# Replacements in an antibody Fv against a bacterial SCP domain-containing protein

Target, a bacterial SCP domain-containing protein (residues written without a prefix): MLDLTNAARAQGRTCGATAYAAAPALTLNTQLGQAAQGHAADMAAQNYFSHTSKDGRTAGQRIAAAGYAYRTWGENIIAGQPTAQAAVDGWLKSEGHCKNIMNPNFRELGVGYAYKSGTEFGHYWVQNLGTR

Starting Fv (heavy chain H: and light chain L:, each numbered sequentially): VH: EVQLQESGPSLVKPSQTLSLTCSVTGDSEDGDYFSWIRKFPGNKLEYMGYILFSGIYKYHPSLKSRISITRDTSKNQYYLQLNSVTTEDTATYYCASGDVEVWGAGTTVTVSS VL: DIVLTQSPATLSVTPGDSVSLSCRASQSVKNHLHWYQQKSHESPRLLIKYTDKRVSGIPSRFSGSGSGTDFTLSINSVETEDFGMYFCQQLKNSSRTFGGGTKLEIK

A model of the two together, with the target as the first chain:
């Protein structure tokens, strides 16, 4: 996930109608990773797909609860994609998700993934982006 | 907040194809997941199916042979196509985003000769 | 196929009364049950998600309870703005079936 996200950021690209220059490489952050993994696991365990978790928290609230003192944050989610490459490719084809990936203000990345057989989509990916 | 607006014909003849567009505007964290729902005369609601922004879709089994839900992520538009309509398809059609949390205004479609 | 049965079909009350609306599922939907309100000439509005999670902006007089196959929407001290249709929906499987509705009307 990190390498694939940074490969996408390393090239200029257009998200919808908006051109983005290449962005600095992201680094992994453990607190963003805890928030992202917690949400991926919750979506799989409880069989739902939403930025708002079943306990009512937004992505920003989950990120803050993990101890990340963000100045800005972003979240991309995708379900049903069996590989990290398919997840990143799916986000890049969508204007809003592509804009999150290409945002030059983000410096740090957290990644979550869960699989559960019998859920609606099986595979659940979370990408949390932030800057402090 | 996401905003959803259905558009399309208000009158369709039997045996024709009903085509509707859902236009999505606004910044939405729940804009990853779109549904079509219809309300029949007599206040019965039917969930027709969903599509994710990635193209993954699923249809209600009773409509599976006649329905198509598609999208154009470059236009932020989602489409419903219902083939071979009859008078029993007369309904108000809604699109919804998220886990059916935000509903469009709805568009009434009459199927009549 | 999961069938949701709502009862009563119609409930006539006076403002200030407290009421309970029933939704029963033909098989367990765990907690995957939403409640909607639809007033005349309006789109449905989500009131309660996942059995008991009131949506932001919904008055505290609305509450949900239940699990598995038996669910209740409670309205404590009905107000005149509460009259209309109420629907439950299961989201346990992809059919996402709606109940037949309960009409809440003034007595």
């Amino acid at each position: 996930m990190l390498d694939l996200t940074n490969a996408a950021r390393a090239q200029g690209r257009t998200c919808g109608a908006t051109a983005y220059a290449a962005a600095p490489a992201l680094t992994l952050n453990t607190q963003l990773g805890q928030a992202a993994q917690g949400h991926a696991a919750d979506m799989a365990a409880q069989n739902y797909f939403s930025h708002t978790s079943k306990d009512g928290r937004t992505a920003g609230q989950r990120i803050a609860a993990a101890g990340y003192a963000y100045r800005t944050w972003g979240e991309n989610i995708i379900a049903g994609q069996p590989t990290a490459q398919a997840a990143v490719d799916g986000w890049l084809k969508s204007e809003g998700h592509c804009k999150n990936i290409m945002n030059p203000n983000f410096r740090e990345l957290g990644v979550g993934y869960a699989y559960k057989s019998g859920t609606e989509f099986g595979h659940y990916w979370v990408q949390n982006l932030g800057t402090r | 907040e996401v905003q959803l607006q259905e558009s399309g014909p208000s009158l369709v003849k039997p045996s024709q194809t009903l085509s509707l567009t859902c236009s999505v505007t606004g910044d939405s964290e729940d804009g990853d997941y779109f549904s079509w729902i219809r309300k029949f005369p007599g206040n019965k609601l039917e969930y027709m199916g969903y599509i994710l922004f990635s193209g993954i879709y699923k249809y209600h089994p009773s409509l599976k042979s006649r329905i198509s839900i598609t999208r154009d992520t470059s236009k932020n538009q989602y489409y419903l196509q219902l083939n071979s309509v009859t008078t029993e398809d007369t309904a108000t059609y809604y699109c919804a985003s998220g886990d059916v949390e935000v509903w469009g205004a709805g568009t009434t479609v009459t199927v009549s000769s | 196929d999961i069938v949701l049965t709502q009862s009563p079909a119609t409930l006539s009350v006076t403002p200030g009364d407290s009421v309970s609306l029933s939704c029963r599922a033909s098989q367990s939907v765990k907690n995957h049950l939403h409640w909607y309100q639809q007033k005349s000439h309006e789109s449905p509005r989500l009131l309660i998600k996942y059995t008991d999670k009131r949506v932001s902006g919904i008055p505290s007089r609305f509450s949900g309870s239940g699990s598995g196959t038996d669910f209740t929407l409670s309205i404590n001290s009905v107000e005149t703005e509460d009259f209309g249709m109420y629907f439950c929906q299961q989201l346990k499987n992809s059919s996402r079936t709606f109940g037949g509705g309960t009409k809440l009307e003034i007595k």

All structures and binding effects here come from prediction, not measurement.

## Trial 1: H:Lys58Gly

For the H:Lys58Gly variant, the predicted verdict is an impaired binder. This CDR-H2 lysine only grazes target Glu120, and glycine keeps no lasting contact. Losing a positive charge near that carboxylate may be the cost, as may the added backbone flexibility.

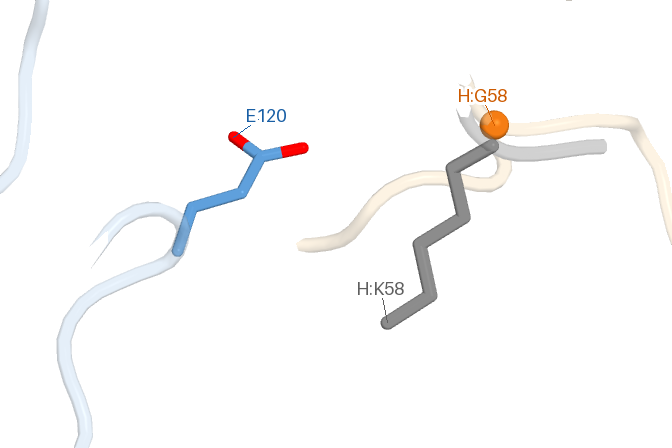
H:Lys58Gly near Glu120, with the old side chain in gray, the new residue in orange and the target in blue. These views use one predicted model apiece and draw its polar contacts as dashes; the text follows the consensus of the predictions, so the two can differ.

## Trial 2: H:Phe53His and L:Ser94Gly

Taken together, H:Phe53His and L:Ser94Gly are predicted to disfavor binding strongly. H:Phe53, in CDR-H2, rests against target Ile78, Trp91, Ser94 and His97. The smaller, more polar histidine keeps Ser94 and His97 but loses the hydrophobic pair. L:94, in CDR-L3, skims Glu120 either way, so the heavy-chain replacement is the likelier cause.

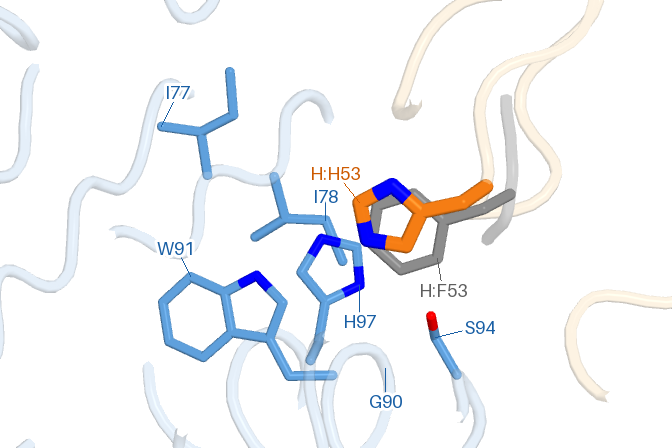
H:Phe53His among target Ile78, Trp91, Ser94 and His97.

## Trial 3: H:Phe53Gly and L:Ser94Asn

The change to H:Phe53Gly and L:Ser94Asn hurts predicted binding severely. Glycine gives up the ring's contacts, while L:Asn94 stays marginal to Glu120. Nearby, H:Asp32 loses its contact with Phe49 and its hydrogen bonds to His51 and His97. New contacts from H:Ser54 to Ala79 and Gln81, and from L:Lys53 to Asp55, do not compensate. Neither trial isolates H:53, but both suggest that Ile78 and Trp91 need a large nonpolar partner.

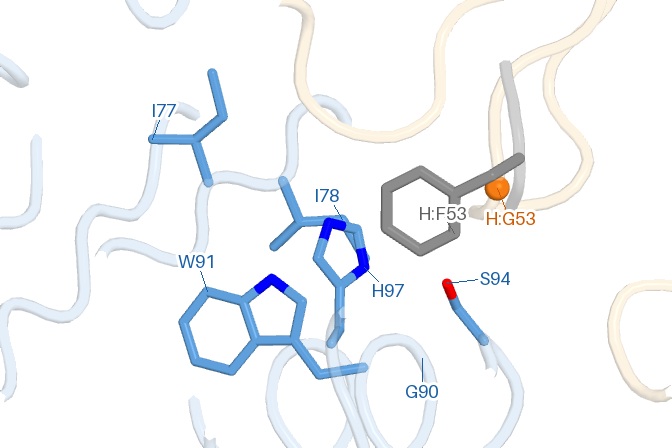
H:Phe53Gly beside target Ile78, Trp91, Ser94 and His97.

## Trial 4: L:Lys53Tyr and L:Lys92Gln

Against the target, the variant with L:Lys53Tyr and L:Lys92Gln is predicted to perform better than the parent. In CDR-L2, a lysine at the fringe of target Lys54 becomes a tyrosine lying against Asp55 and Gly56. L:92, in CDR-L3, brushes Asn47 before and after. The ring's added surface and reduced repulsion near Lys54 are plausible reasons, though credit cannot be divided between the replacements. Both carry forward.

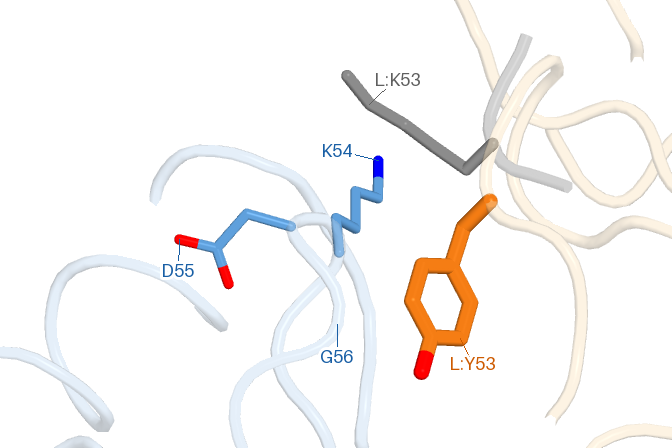
L:Lys53Tyr beside target Lys54, Asp55 and Gly56.

## Trial 5: H:Tyr33Glu and H:Ile56Val

The change is H:Tyr33Glu with H:Ile56Val, and the predicted hold on the target is much looser. H:Tyr33, in CDR-H1, lightly touches Phe49, Glu120 and Phe121, whereas glutamate keeps only a faint contact with Phe49. In CDR-H2, the shorter valine retains Phe121 but no longer reaches Gly80. Either an acid near Glu120 and the aromatic rings or the lost nonpolar bulk could be responsible.

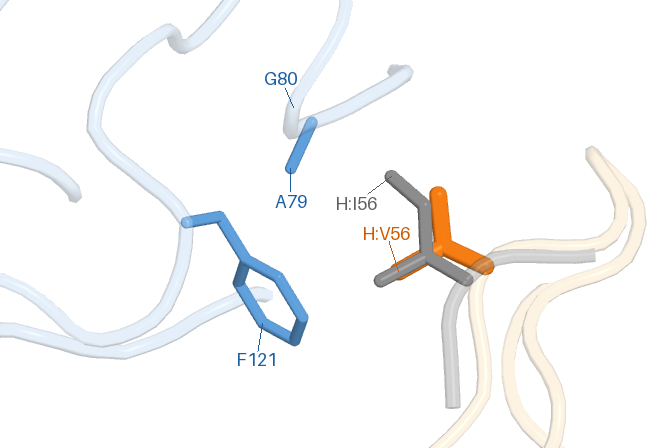
H:Ile56Val near target Ala79, Gly80 and Phe121.

## Trial 6: L:Tyr50Thr

The binder is changed by L:Tyr50Thr, with essentially no net effect on predicted binding. Like tyrosine, threonine at this CDR-L2 position leans on Lys54, and it adds a hydrogen bond there. L:Asn31 and L:His32 lose their own bonds to Lys54, while L:His32 gains contact with Gln46. The salt bridge to Glu120 passes from L:Arg96 to H:Lys58. These exchanges appear to cancel, and the parent stays.

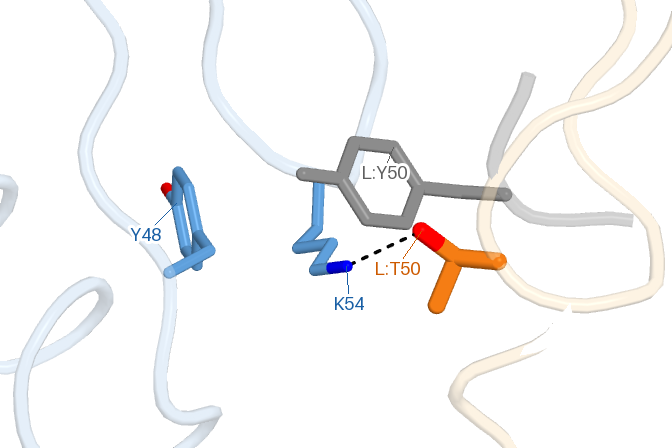
L:Tyr50Thr beside target Tyr48 and Lys54.

## Trial 7: H:Asp32Gln

For the H:Asp32Gln variant, the predicted verdict is an improved binder. The CDR-H1 aspartate touches Phe49 and hydrogen-bonds to His51 and His97. Glutamine gives up the His97 bond, keeps the other interactions, and settles against His51 and Ile77. A longer, uncharged side chain seems better suited to this partly hydrophobic site. The replacement joins the parent.

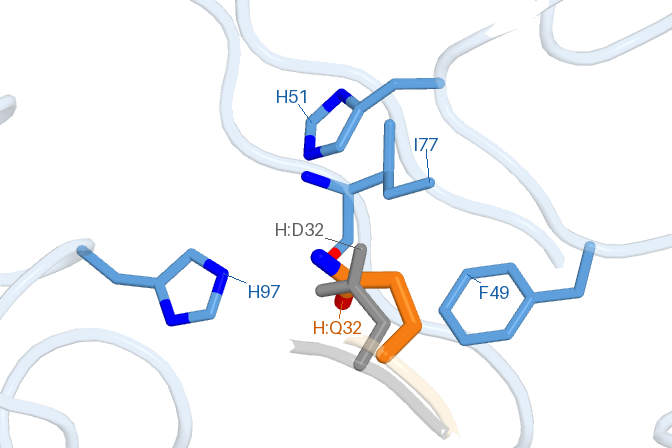
H:Asp32Gln among target Phe49, His51, Ile77 and His97.

## Trial 8: H:Leu52Ile and L:Asn31Asp

Taken as a pair, H:Leu52Ile and L:Asn31Asp appear to disfavor binding in the prediction. H:Leu52, in CDR-H2, spans Phe49 and Phe121, but isoleucine branches closer to the backbone and meets only Phe121. In CDR-L1, aspartate turns a hydrogen bond with Lys54 into a salt bridge, while L:His32 loses its bond to that lysine. The new charge pair apparently does not offset the losses, though neither replacement is tested alone.

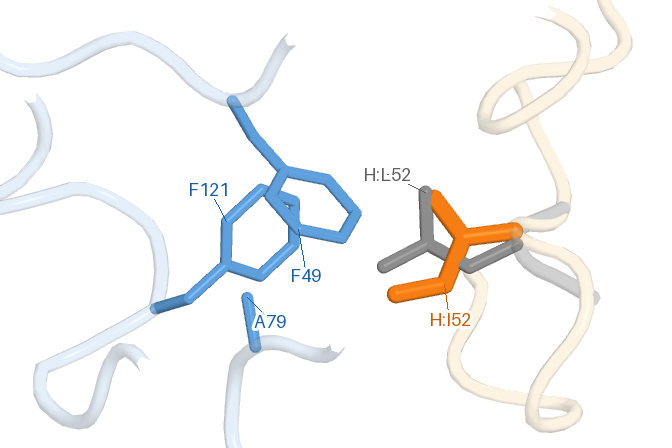
H:Leu52Ile near target Phe49, Ala79 and Phe121.

## Trial 9: H:Ile56Asp

The H:Ile56Asp change sharply hurts predicted binding. Isoleucine covers Gly80 and Phe121. With aspartate, the modelled placement is too uncertain to assign contacts. Putting a charge against a nonpolar surface is a likely cost, and lost hydrophobic coverage would also fit the valine variant in trial 5.

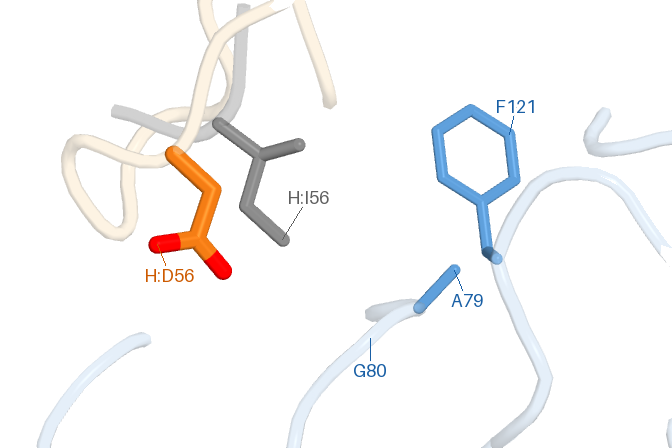
H:Ile56Asp near target Ala79, Gly80 and Phe121.

## Trial 10: L:Arg96Thr

Against the target, the L:Arg96Thr variant is predicted to perform far worse than the parent. The CDR-L3 arginine forms a salt bridge with Glu120, while the short threonine makes no persistent contact. H:Lys58 takes over the bridge, but L:Asn31 loses its hydrogen bond to Lys54, and L:His32 loses those to the backbone of Gln46 and Asn47. A similar handover is tolerated in trial 6, so the arginine may also help seat the light chain.

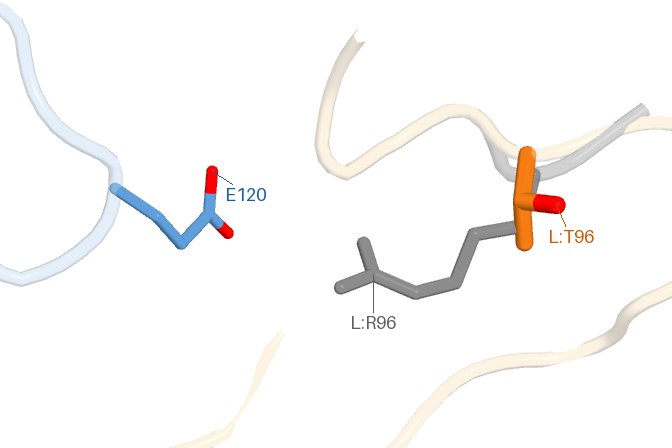
L:Arg96Thr near target Glu120.

## Trial 11: H:Glu29Arg and L:Tyr53Trp

The change is H:Glu29Arg with L:Tyr53Trp, and the predicted hold is looser. H:Glu29, in CDR-H1, lies against His51 and hydrogen-bonds to it through its own backbone, whereas arginine has no stable target partner. Tryptophan leaves Asp55 but spreads across target Thr52, Ser53, Lys54 and Gly56. Losing His51 could outweigh that broader coverage, or the larger ring could itself fit poorly.

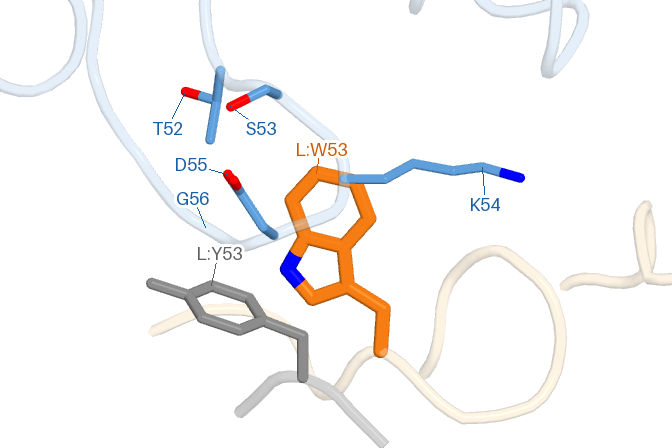
L:Tyr53Trp along the target stretch from Thr52 to Gly56.

## Trial 12: H:Gln32Leu

The binder is changed by H:Gln32Leu, and the prediction is enhanced binding. Leucine keeps glutamine's contacts with Phe49, His51 and Ile77 and adds Ser50, although it cannot form the side-chain hydrogen bond to His51. The progression from aspartate through glutamine to leucine suggests that nonpolar fit matters more here than hydrogen bonding. Leucine carries forward.

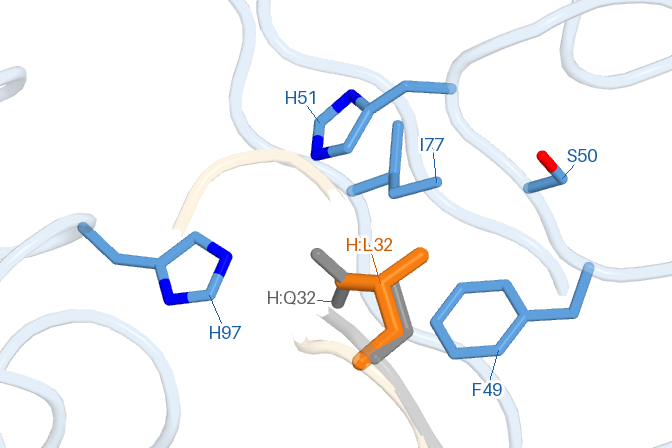
H:Gln32Leu among target Phe49, Ser50, His51, Ile77 and His97.

## Trial 13: H:Glu29Ile and H:Val100Thr

For the variant with H:Glu29Ile and H:Val100Thr, the predicted verdict is a roughly equivalent binder. In this parent H:Glu29 only skirts His51, and isoleucine instead meets Gly96 and His97. H:100, in CDR-H3, has no sustained target contact as either residue. The new contacts bring no clear gain, and neither replacement is kept.

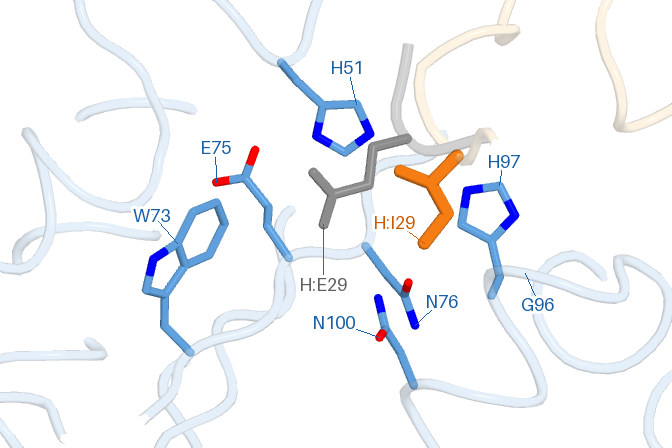
H:Glu29Ile near target His51, Trp73, Gly96 and His97.

## Trial 14: H:Asp99Asn

Taken on its own, H:Asp99Asn appears about neutral for predicted binding. Neither residue at this CDR-H3 position holds a contact with the target, which probably explains the tolerance. A hydrogen bond appears between H:Asp30 and Ser50 without evident benefit, and the parent is retained.

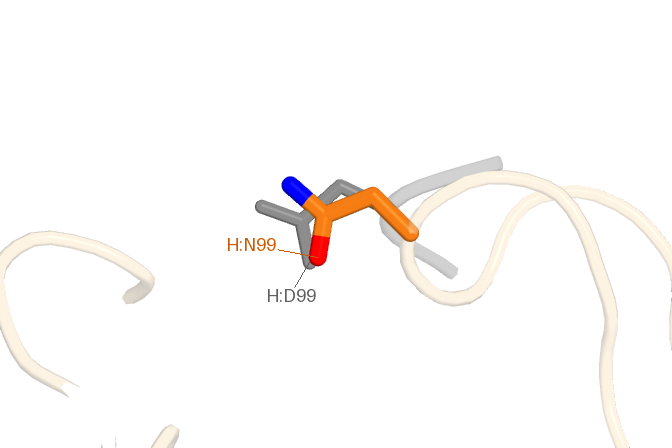
H:Asp99Asn, with no target residue close enough to be drawn.

## The resulting design

The best design is the trial 12 variant, which differs from the start by H:Asp32Leu, L:Lys53Tyr and L:Lys92Gln. It is predicted to bind far better than the starting Fv, and its interface is modelled with confidence.

Final sequence: VH: EVQLQESGPSLVKPSQTLSLTCSVTGDSEDGLYFSWIRKFPGNKLEYMGYILFSGIYKYHPSLKSRISITRDTSKNQYYLQLNSVTTEDTATYYCASGDVEVWGAGTTVTVSS VL: DIVLTQSPATLSVTPGDSVSLSCRASQSVKNHLHWYQQKSHESPRLLIKYTDYRVSGIPSRFSGSGSGTDFTLSINSVETEDFGMYFCQQLQNSSRTFGGGTKLEIK

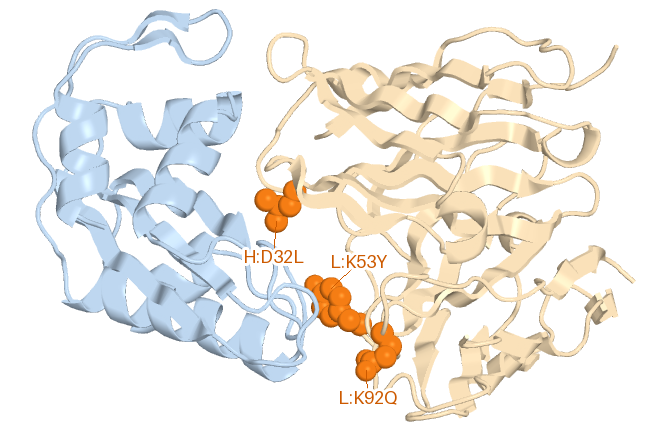
The whole final complex, with the target in pale blue, the binder in pale orange and the side chains that differ from the start as orange spheres.

## What this target wants from a binder

The predictions favor a largely hydrophobic surface on CDR-H1 and CDR-H2. Leucine suits H:32, against the Phe49 to His51 loop and strand residue Ile77. H:Tyr33 and H:Leu52 cover Phe49 and Phe121, H:Phe53 meets Ile78 and the helical Trp91 and His97, and H:Ile56 reaches Gly80. The evidence is most direct at H:32 and H:56, since the others change only in pairs.

Around that surface, the predictions favor keeping polar partners. Glu120 takes a salt bridge from L:Arg96 and a hydrogen bond from H:Tyr50, with H:Lys58 nearby. L:Asn31 and L:His32 hydrogen-bond to Lys54, and L:His32 also bonds to the backbone of Gln46 and Asn47. Tyrosine at L:53, over Gly56, is favored together with glutamine at L:92. Positions L:50 and H:99 tolerate the replacements tried, as does the pair H:Ile29 and H:Thr100.

The predictions argue against acids at H:32, H:56 and possibly H:33, against small or polar residues at H:53, and against removing the long basic side chains at L:96 and H:58. An added hydrogen bond or salt bridge is not enough in itself, particularly when neighboring contacts are lost.